The target was large ribosomal subunit protein bL25 from Buchnera aphidicola: MLTLHAEIRKKTGKSSSRRLRKIYNKFPGIIYGTEKPSLHITIDHNEVINLQLNSTIYKKDLNIKLNNKKYLVKIKSIQRHPYKLKILHIDFLYSKN

The starting nanobody, numbered sequentially along its chain, was: QVQLQESGGGLVQAGGSLRLSCAASGSSVSAATMTWYRQAPGKQREWVATMFYNGSPGYASSVEGRFTLSRDNAKNTVYLQMNSLKPEDTAVYYCNLNDGWDEYWGQGTQVTVSS

A model of the two together, with the target as the first chain:
């Protein structure tokens, strides 16, 4: 099972998101369906370089590791840059079990 | 620039139905992930339902089977059809738009379900 390492995102907004992508080579994501309203996270692009992002990725379970906690999730949508090989944002859905 | 306007809230008896609307301007709902949250007095905001970017929906277990998301691209609007309403569904419902760059919030619409 694949594990992605992520960090809790403290600042949000267009300026913060642009800085993440340009300066830090990271992108934002959200985990929906936990006990909290939503978890805003940041993921390093290096974590996804080893992913085969094809149609089957939406059917696979994966772990997101935040500090010492793991969240079992599925990828629900990926927003990509129209011209560059860069990810803008990923939506994750928490798996109940 | 991006603005969200919720509407359709109100007072309804338990077992009744309401349809909430979230109209967007400045961004397309068909190119975004659209989420409904709700917050009851004295409680934390909770996730209700998401229309993901690819058009698939996700629902909180407390509303699954009773609430249905839909989207009208021509009106740039997302709807939350709420059936079999219960008093515990009483809350302010907020619309959220995530376009891959930023996240935007509406001001909310009140839903009150009386027994």
């Amino acid at each position: 099972m694949l594990t992605l390492h992520a960090e809790i995102r403290k600042k949000t907004g267009k300026s913060s998101s642009r800085r993440l992508r340009k300066i830090y080579n990271k992108f934002p994501g959200i985990i929906y369906g936990t006990e909290k309203p939503s978890l805003h996270i940041t993921i390093d692009h290096n974590e996804v370089i080893n992913l085969q992002l094809n149609s089957t990725i939406y059917k696979k379970d994966l772990n997101i590791k935040l500090n010492n906690k793991k969240y079992l999730v599925k990828i629900k949508s990926i927003q990509r840059h129209p011209y560059k090989l860069k990810i803008l944002h990923i939506d994750f859905l928490y798996s109940k079990n | 620039q991006v603005q969200l306007q919720e509407s359709g809230g109100g007072l309804v008896q338990a077992g009744g139905s309401l349809r909430l609307s979230c109209a967007a301007s400045g961004s397309s709902v068909s190119a975004a992930t659209m989420t409904w949250y709700r917050q009851a007095p004295g409680k934390q905001r909770e996730w209700v339902a998401t229309m993901f970017y690819n058009g698939s929906p996700g629902y909180a277990s407390s509303v699954e089977g009773r609430f249905t998301l839909s989207r009208d691209n021509a009106k740039n609007t997302v709807y939350l059809q709420m059936n079999s309403l219960k008093p515990e569904d009483t809350a302010v419902y907020y619309c959220n738009l995530n376009d891959g760059w930023d996240e935007y919030w509406g001001q909310g619409t009140q839903v009150t379900v009386s027994s």

All structures and binding effects here were computed and would need experiments to confirm them.

The first mutant changed Ala31 to Ser in CDR1 and Phe52 to Trp in CDR2. Ala31 had no steady contact, while Phe52 lay against target Tyr32, Lys76, Asp91 and Leu93. The predicted effect on binding was a large improvement, and this became the running best. Trp52 kept those partners, Ser31 grazed target Gln79, and the binder's Asn98 backbone gained a hydrogen bond to Gln79. The larger ring may have covered its patch better, but neither substitution was tested alone.

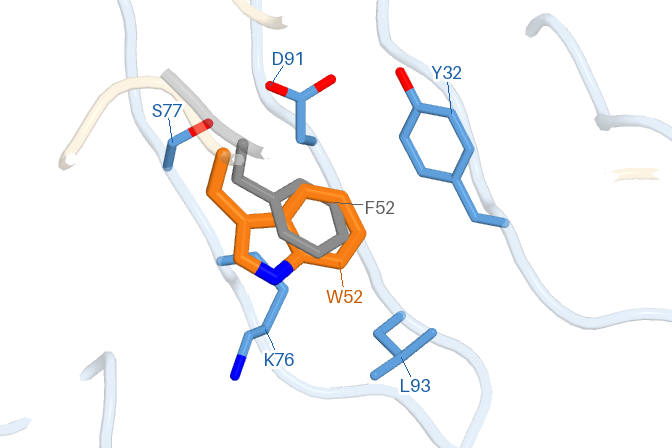
Phe52 to Trp near target Tyr32, Lys76, Asp91 and Leu93, with the old side chain gray, the new one orange and target residues blue. These views use one predicted model apiece and draw its polar contacts as dashes; the text counts only contacts that most of the models share.

Next came Thr33 to Ser and Trp52 to Phe. Thr33, in CDR1, had packed against and hydrogen-bonded to target Asp91, which Trp52 also touched. On this prediction, the pair would make binding weaker. Ser33 kept the bond without the packing, and Phe52 no longer reached target Leu93, so thinner packing was a plausible cause.

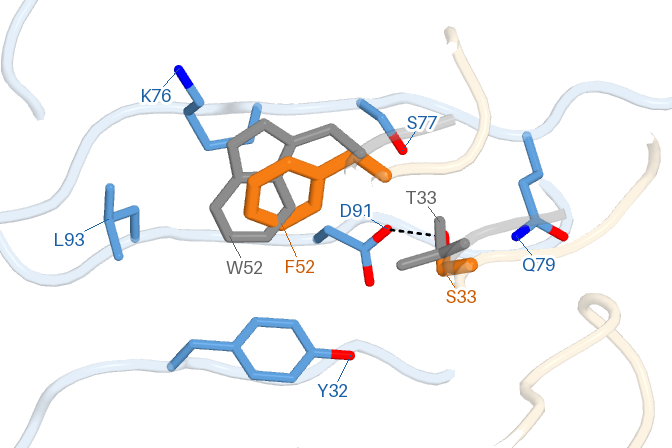
Trp52 to Phe and Thr33 to Ser near target Tyr32, Asp91 and Leu93.

Thr33 to Glu was combined with Tyr53 to Trp, altering the partner of target Asp91 and a CDR2 ring resting on target Gln79. The computed verdict was greatly reduced binding. No reliable pose emerged, though placing one carboxylate beside another could have caused repulsion.

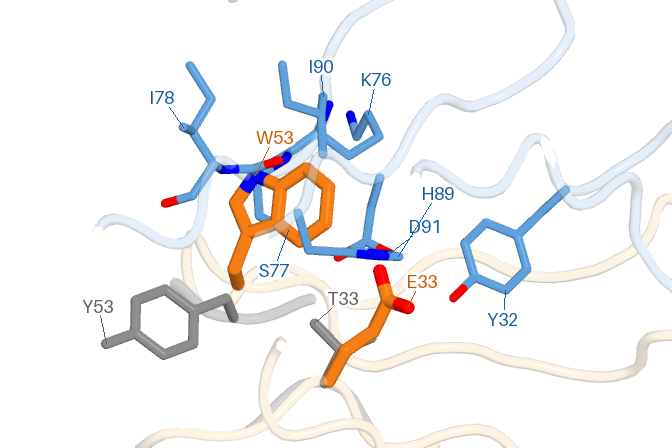
Tyr53 to Trp and Thr33 to Glu, overlaid on the earlier pose near target Ser77 and Asp91.

In CDR3, Trp101 to Phe accompanied Asp102 to Gln. Trp101 had leaned on target His81 and Leu88, and Asp102 had hydrogen-bonded to the backbone of target Lys14. When binding was modelled, the mutant bound far less strongly than the running best. Its placement was uncertain; the smaller ring or the loss of negative charge near a lysine might have mattered.

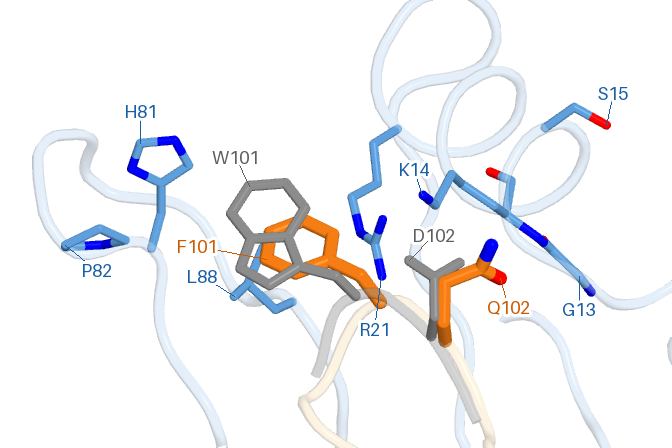
Trp101 to Phe and Asp102 to Gln, overlaid on the earlier pose near target Lys14, His81 and Leu88.

Another CDR3 mutant carried Asn98 to Asp and Asp99 to Ser. Asn98 had packed against target His89 and bonded through its backbone to target Gln79, which Asp99 only brushed. All told, it was predicted to bind much more weakly. It had no dependable pose, but a charge at 98 may have been costly to bury.

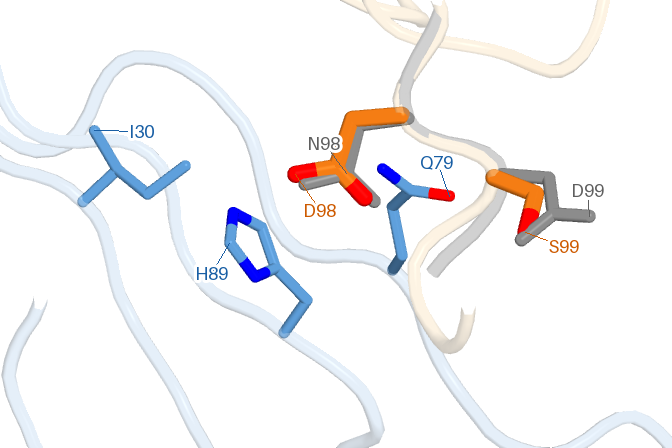
Asn98 to Asp and Asp99 to Ser, overlaid on the earlier pose near target Ile30, Gln79 and His89.

Tyr53 to Ser removed the ring on target Gln79, while Gly100 to His altered a CDR3 residue whose backbone bonded to target Arg21 and Gln79. With these in place, the modelled binder fell far short of the running best. Ser53 gained a hydrogen bond to target Ser77, but His100 merely packed against Gln79, and the backbone bonds from binder positions 98 and 100 vanished. A side chain at 100 probably disturbed the loop's close approach.

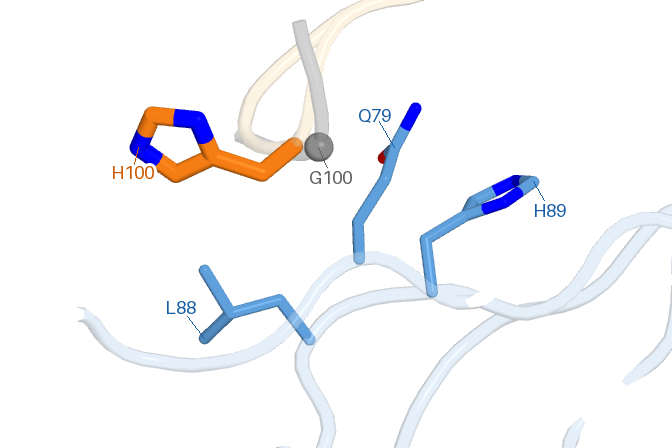
Gly100 to His near target Gln79, Leu88 and His89.

Gly100 to Arg was then tried with Glu103 to Gln, at the CDR3 residue that hydrogen-bonded to target His40. The expected effect on binding was a large reduction. No trustworthy pose was found. Crowding at 100 was again plausible, though removing the glutamate's charge could also have contributed.

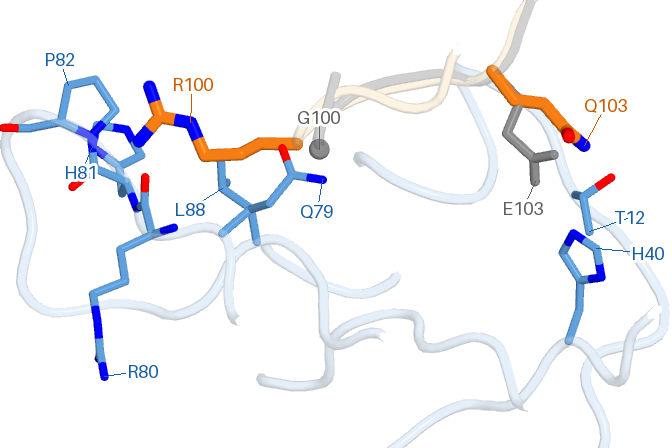
Gly100 to Arg and Glu103 to Gln, overlaid on the earlier pose near target His40, Gln79 and His81.

Trp52 to Thr and Asp102 to Ser shortened the residues facing the target's Tyr32 patch and Lys14, respectively. On this prediction, they would make binding much weaker. The pose was unresolved, but threonine presumably could not cover the surface that an aromatic ring had.

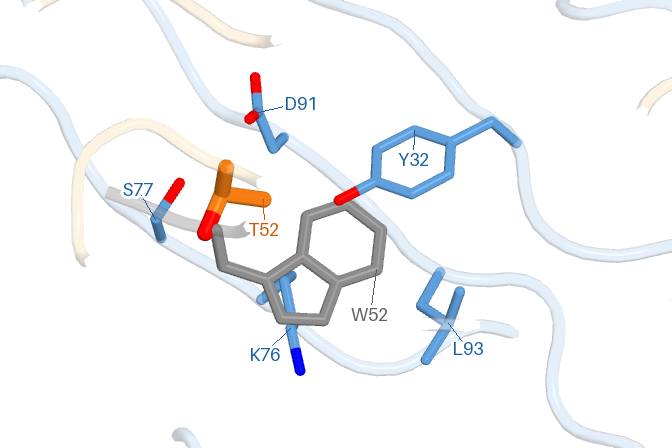
Trp52 to Thr near target Tyr32, Lys76, Asp91 and Leu93.

Tyr53 to Ser returned, now with Asn54 to Ser. Tyr53 had rested on target Gln79, and its CDR2 neighbor Asn54 had no lasting contact. The predicted verdict was improved binding, making this the running best. Ser53 hydrogen-bonded to target Ser77 and still touched Gln79, while Ser54 packed against Ser77 and bonded to the backbone of target Lys76. Small hydroxyl groups seemed to suit this polar strand, which also pointed to His100 as the earlier liability.

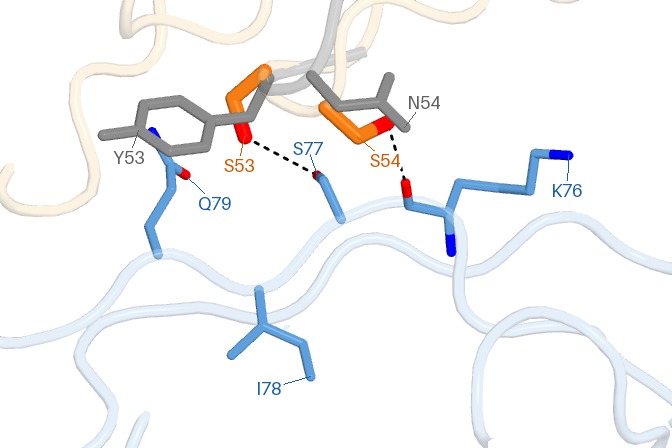
Tyr53 to Ser and Asn54 to Ser near target Lys76, Ser77 and Gln79.

Gly100 to Ala and Trp101 to Ser followed. The glycine backbone had bonded to target Arg21, and the tryptophan had lain against target His81 and Leu88. In the computed comparison, the mutant bound far less strongly than the running best. With no credible pose, the cost of an added methyl could not be separated from that of a missing ring.

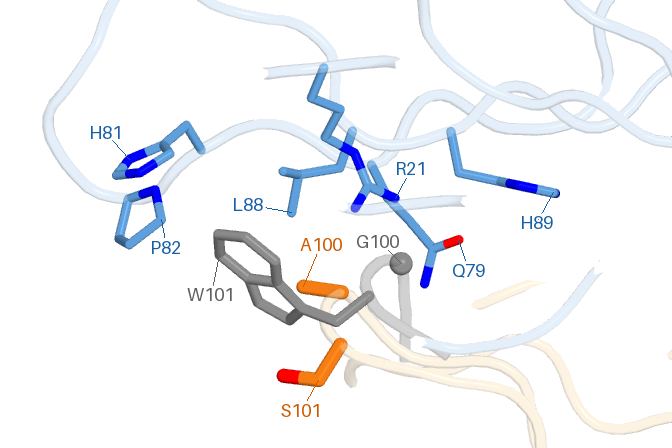
Trp101 to Ser and Gly100 to Ala, overlaid on the earlier pose near target Arg21, His81 and Leu88.

Ala32 to Ile enlarged a CDR1 residue that skimmed target Gln79. With it came Asn98 to Asp, where the asparagine now also hydrogen-bonded to target His89. All told, the mutant was expected to bind much more weakly. It could not be placed reliably, but a second loss with Asp98 suggested that the neutral amide mattered.

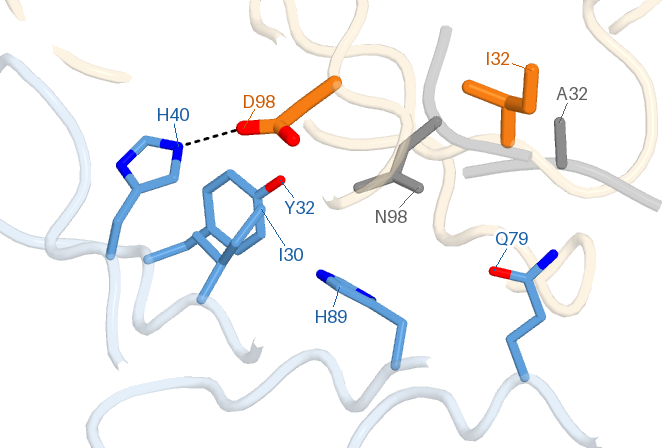
Asn98 to Asp and Ala32 to Ile near target Ile30, Gln79 and His89.

Within CDR2, Trp52 to Ser was paired with Ser56 to Lys. Trp52 had packed against target Lys76 and its neighbors, while Ser56 just reached that lysine. With these in place, the binder was predicted to underperform the running best by far. No convincing pose formed; losing the ring and bringing like charges together were both possible reasons.

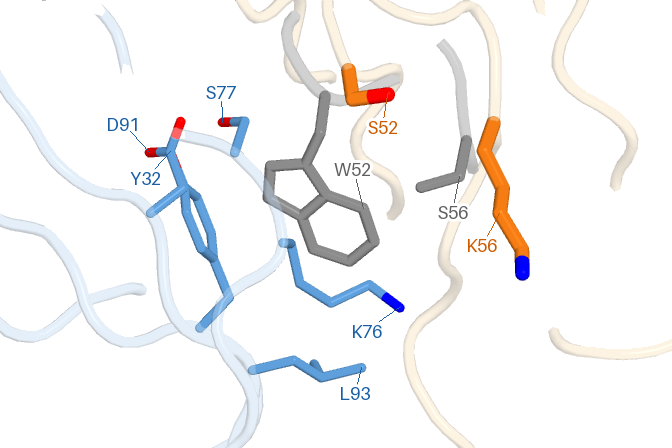
Trp52 to Ser and Ser56 to Lys, overlaid on the earlier pose near target Tyr32 and Lys76.

Trp52 to Phe was revisited with Asp99 to Arg. The tryptophan had spanned target Tyr32, Lys76, Asp91 and Leu93, and the aspartate had only grazed target Gln79. The modelled effect on binding was an improvement, and both substitutions entered the running best. Phe52 lost Leu93 and Arg99 remained marginal, but binder Thr33 and Thr35 gained hydrogen bonds to target Gln79 and Tyr32, respectively. Since Phe52 had also appeared in a weaker mutant, the preferable ring probably depended on its surroundings. The contacts did not explain any benefit from arginine.

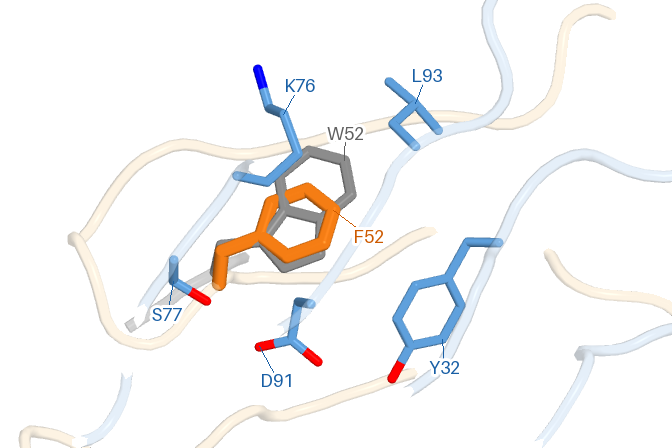
Trp52 to Phe near target Tyr32, Lys76, Asp91 and Leu93.

Phe52 to Met and Ser54 to Thr altered the ring on target Tyr32 and the serine bonded to the target's Lys76 backbone. On this prediction, they would make binding far weaker. The pose was uncertain, but a flexible chain may have replaced a flat ring poorly, or threonine's methyl may have crowded the strand.

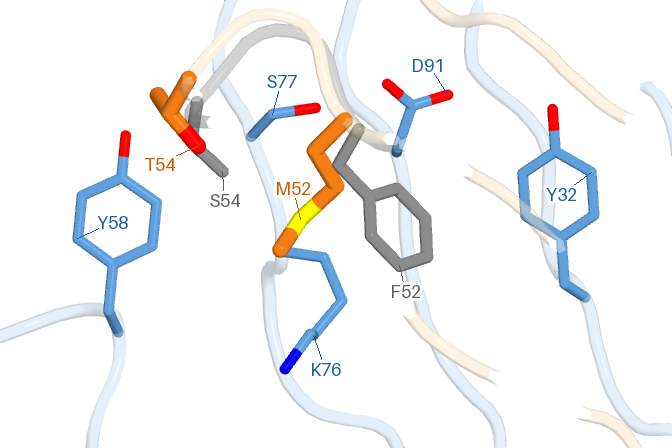
Phe52 to Met and Ser54 to Thr, overlaid on the earlier pose near target Tyr32, Lys76 and Ser77.

Ser31 to Ala and Ser53 to Tyr restored starting residues. Ser31 had brushed target Gln79, and Ser53 had bonded to target Ser77 through both side chain and backbone. The computed verdict was essentially unchanged binding, and the running best was retained. Ala31 made no steady contact, while Tyr53 kept the backbone bond and packed along target Ser77, Ile78 and Gln79. Packing may have offset the lost side-chain bond.

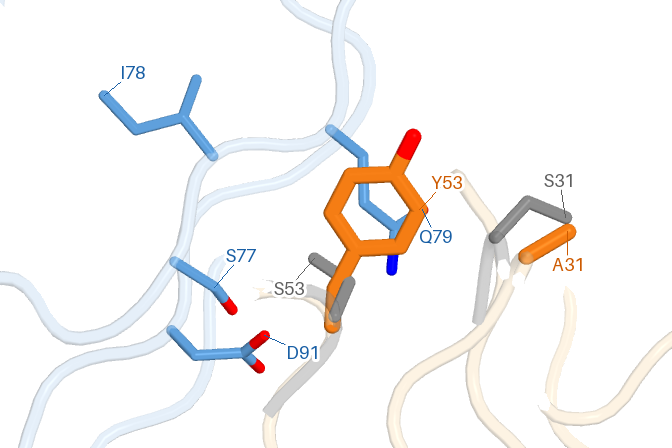
Ser53 to Tyr and Ser31 to Ala near target Ser77, Ile78 and Gln79.

Ala32 to Arg, at the fringe of target Gln79, was combined with Phe52 to Trp on the target's Tyr32 patch. The mutant was predicted to bind far less strongly than the running best. Trp52 added target Ser77 and Leu93, and Arg32 hardly touched Gln79, but binder Thr33 and Thr35 lost their bonds to Gln79 and Tyr32. Either bulkier residue could have displaced those threonines.

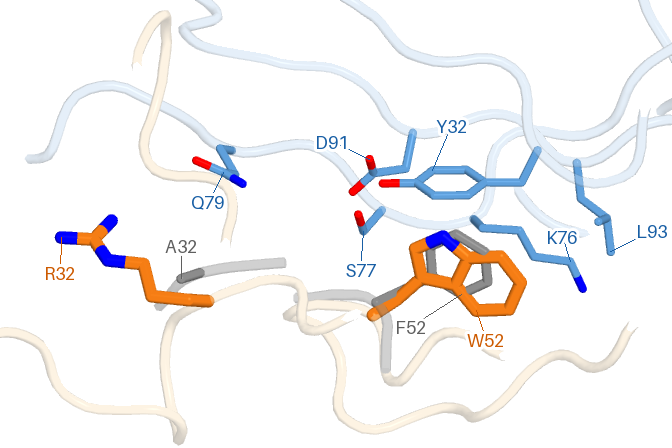
Phe52 to Trp and Ala32 to Arg near target Tyr32, Gln79 and Leu93.

The best design overall carried Ala31 to Ser, Tyr53 to Ser, Asn54 to Ser and Asp99 to Arg. It had a confidently modelled interface and was predicted to bind far better than the start: QVQLQESGGGLVQAGGSLRLSCAASGSSVSSATMTWYRQAPGKQREWVATMFSSGSPGYASSVEGRFTLSRDNAKNTVYLQMNSLKPEDTAVYYCNLNRGWDEYWGQGTQVTVSS

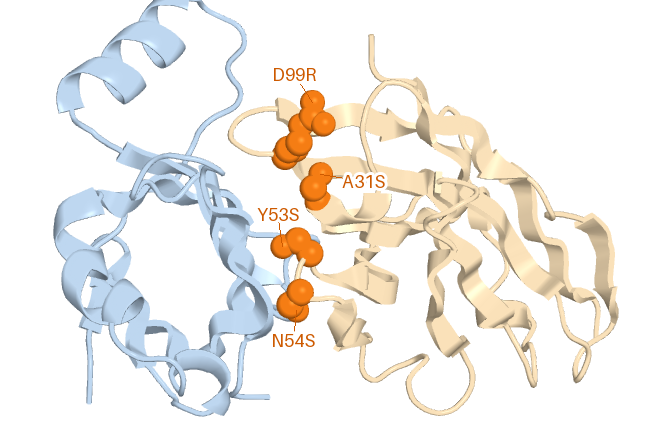
The final complex, with the target pale blue, the binder pale orange and side chains differing from the start as orange spheres.

The predictions favored an aromatic residue at binder position 52, Phe or Trp depending on context, against target Tyr32, Lys76 and Asp91. Around it, Thr33 and Thr35 supplied hydrogen bonds, while framework Trp47 packed on target Tyr32 and Leu93, and framework Tyr37 on target Pro37 and Ser38. A small hydroxyl at 54 suited the target's Lys76 and Ser77, whereas 53 accepted Ser or Tyr.

In CDR3, they favored neutral Asn98 against target Ile30 and His89, Gly100 for backbone bonds to target Gln79 and His89, and Trp101, which ended up against target Arg21 and Lys26 to Pro28. Keeping Asp102, and Glu103 at target His40, also looked prudent. They disfavored nonaromatic residues at 52, acids at 33 or 98, bulk at 32, any side chain at 100 and smaller residues at 101, although each of these cautions rested on paired substitutions.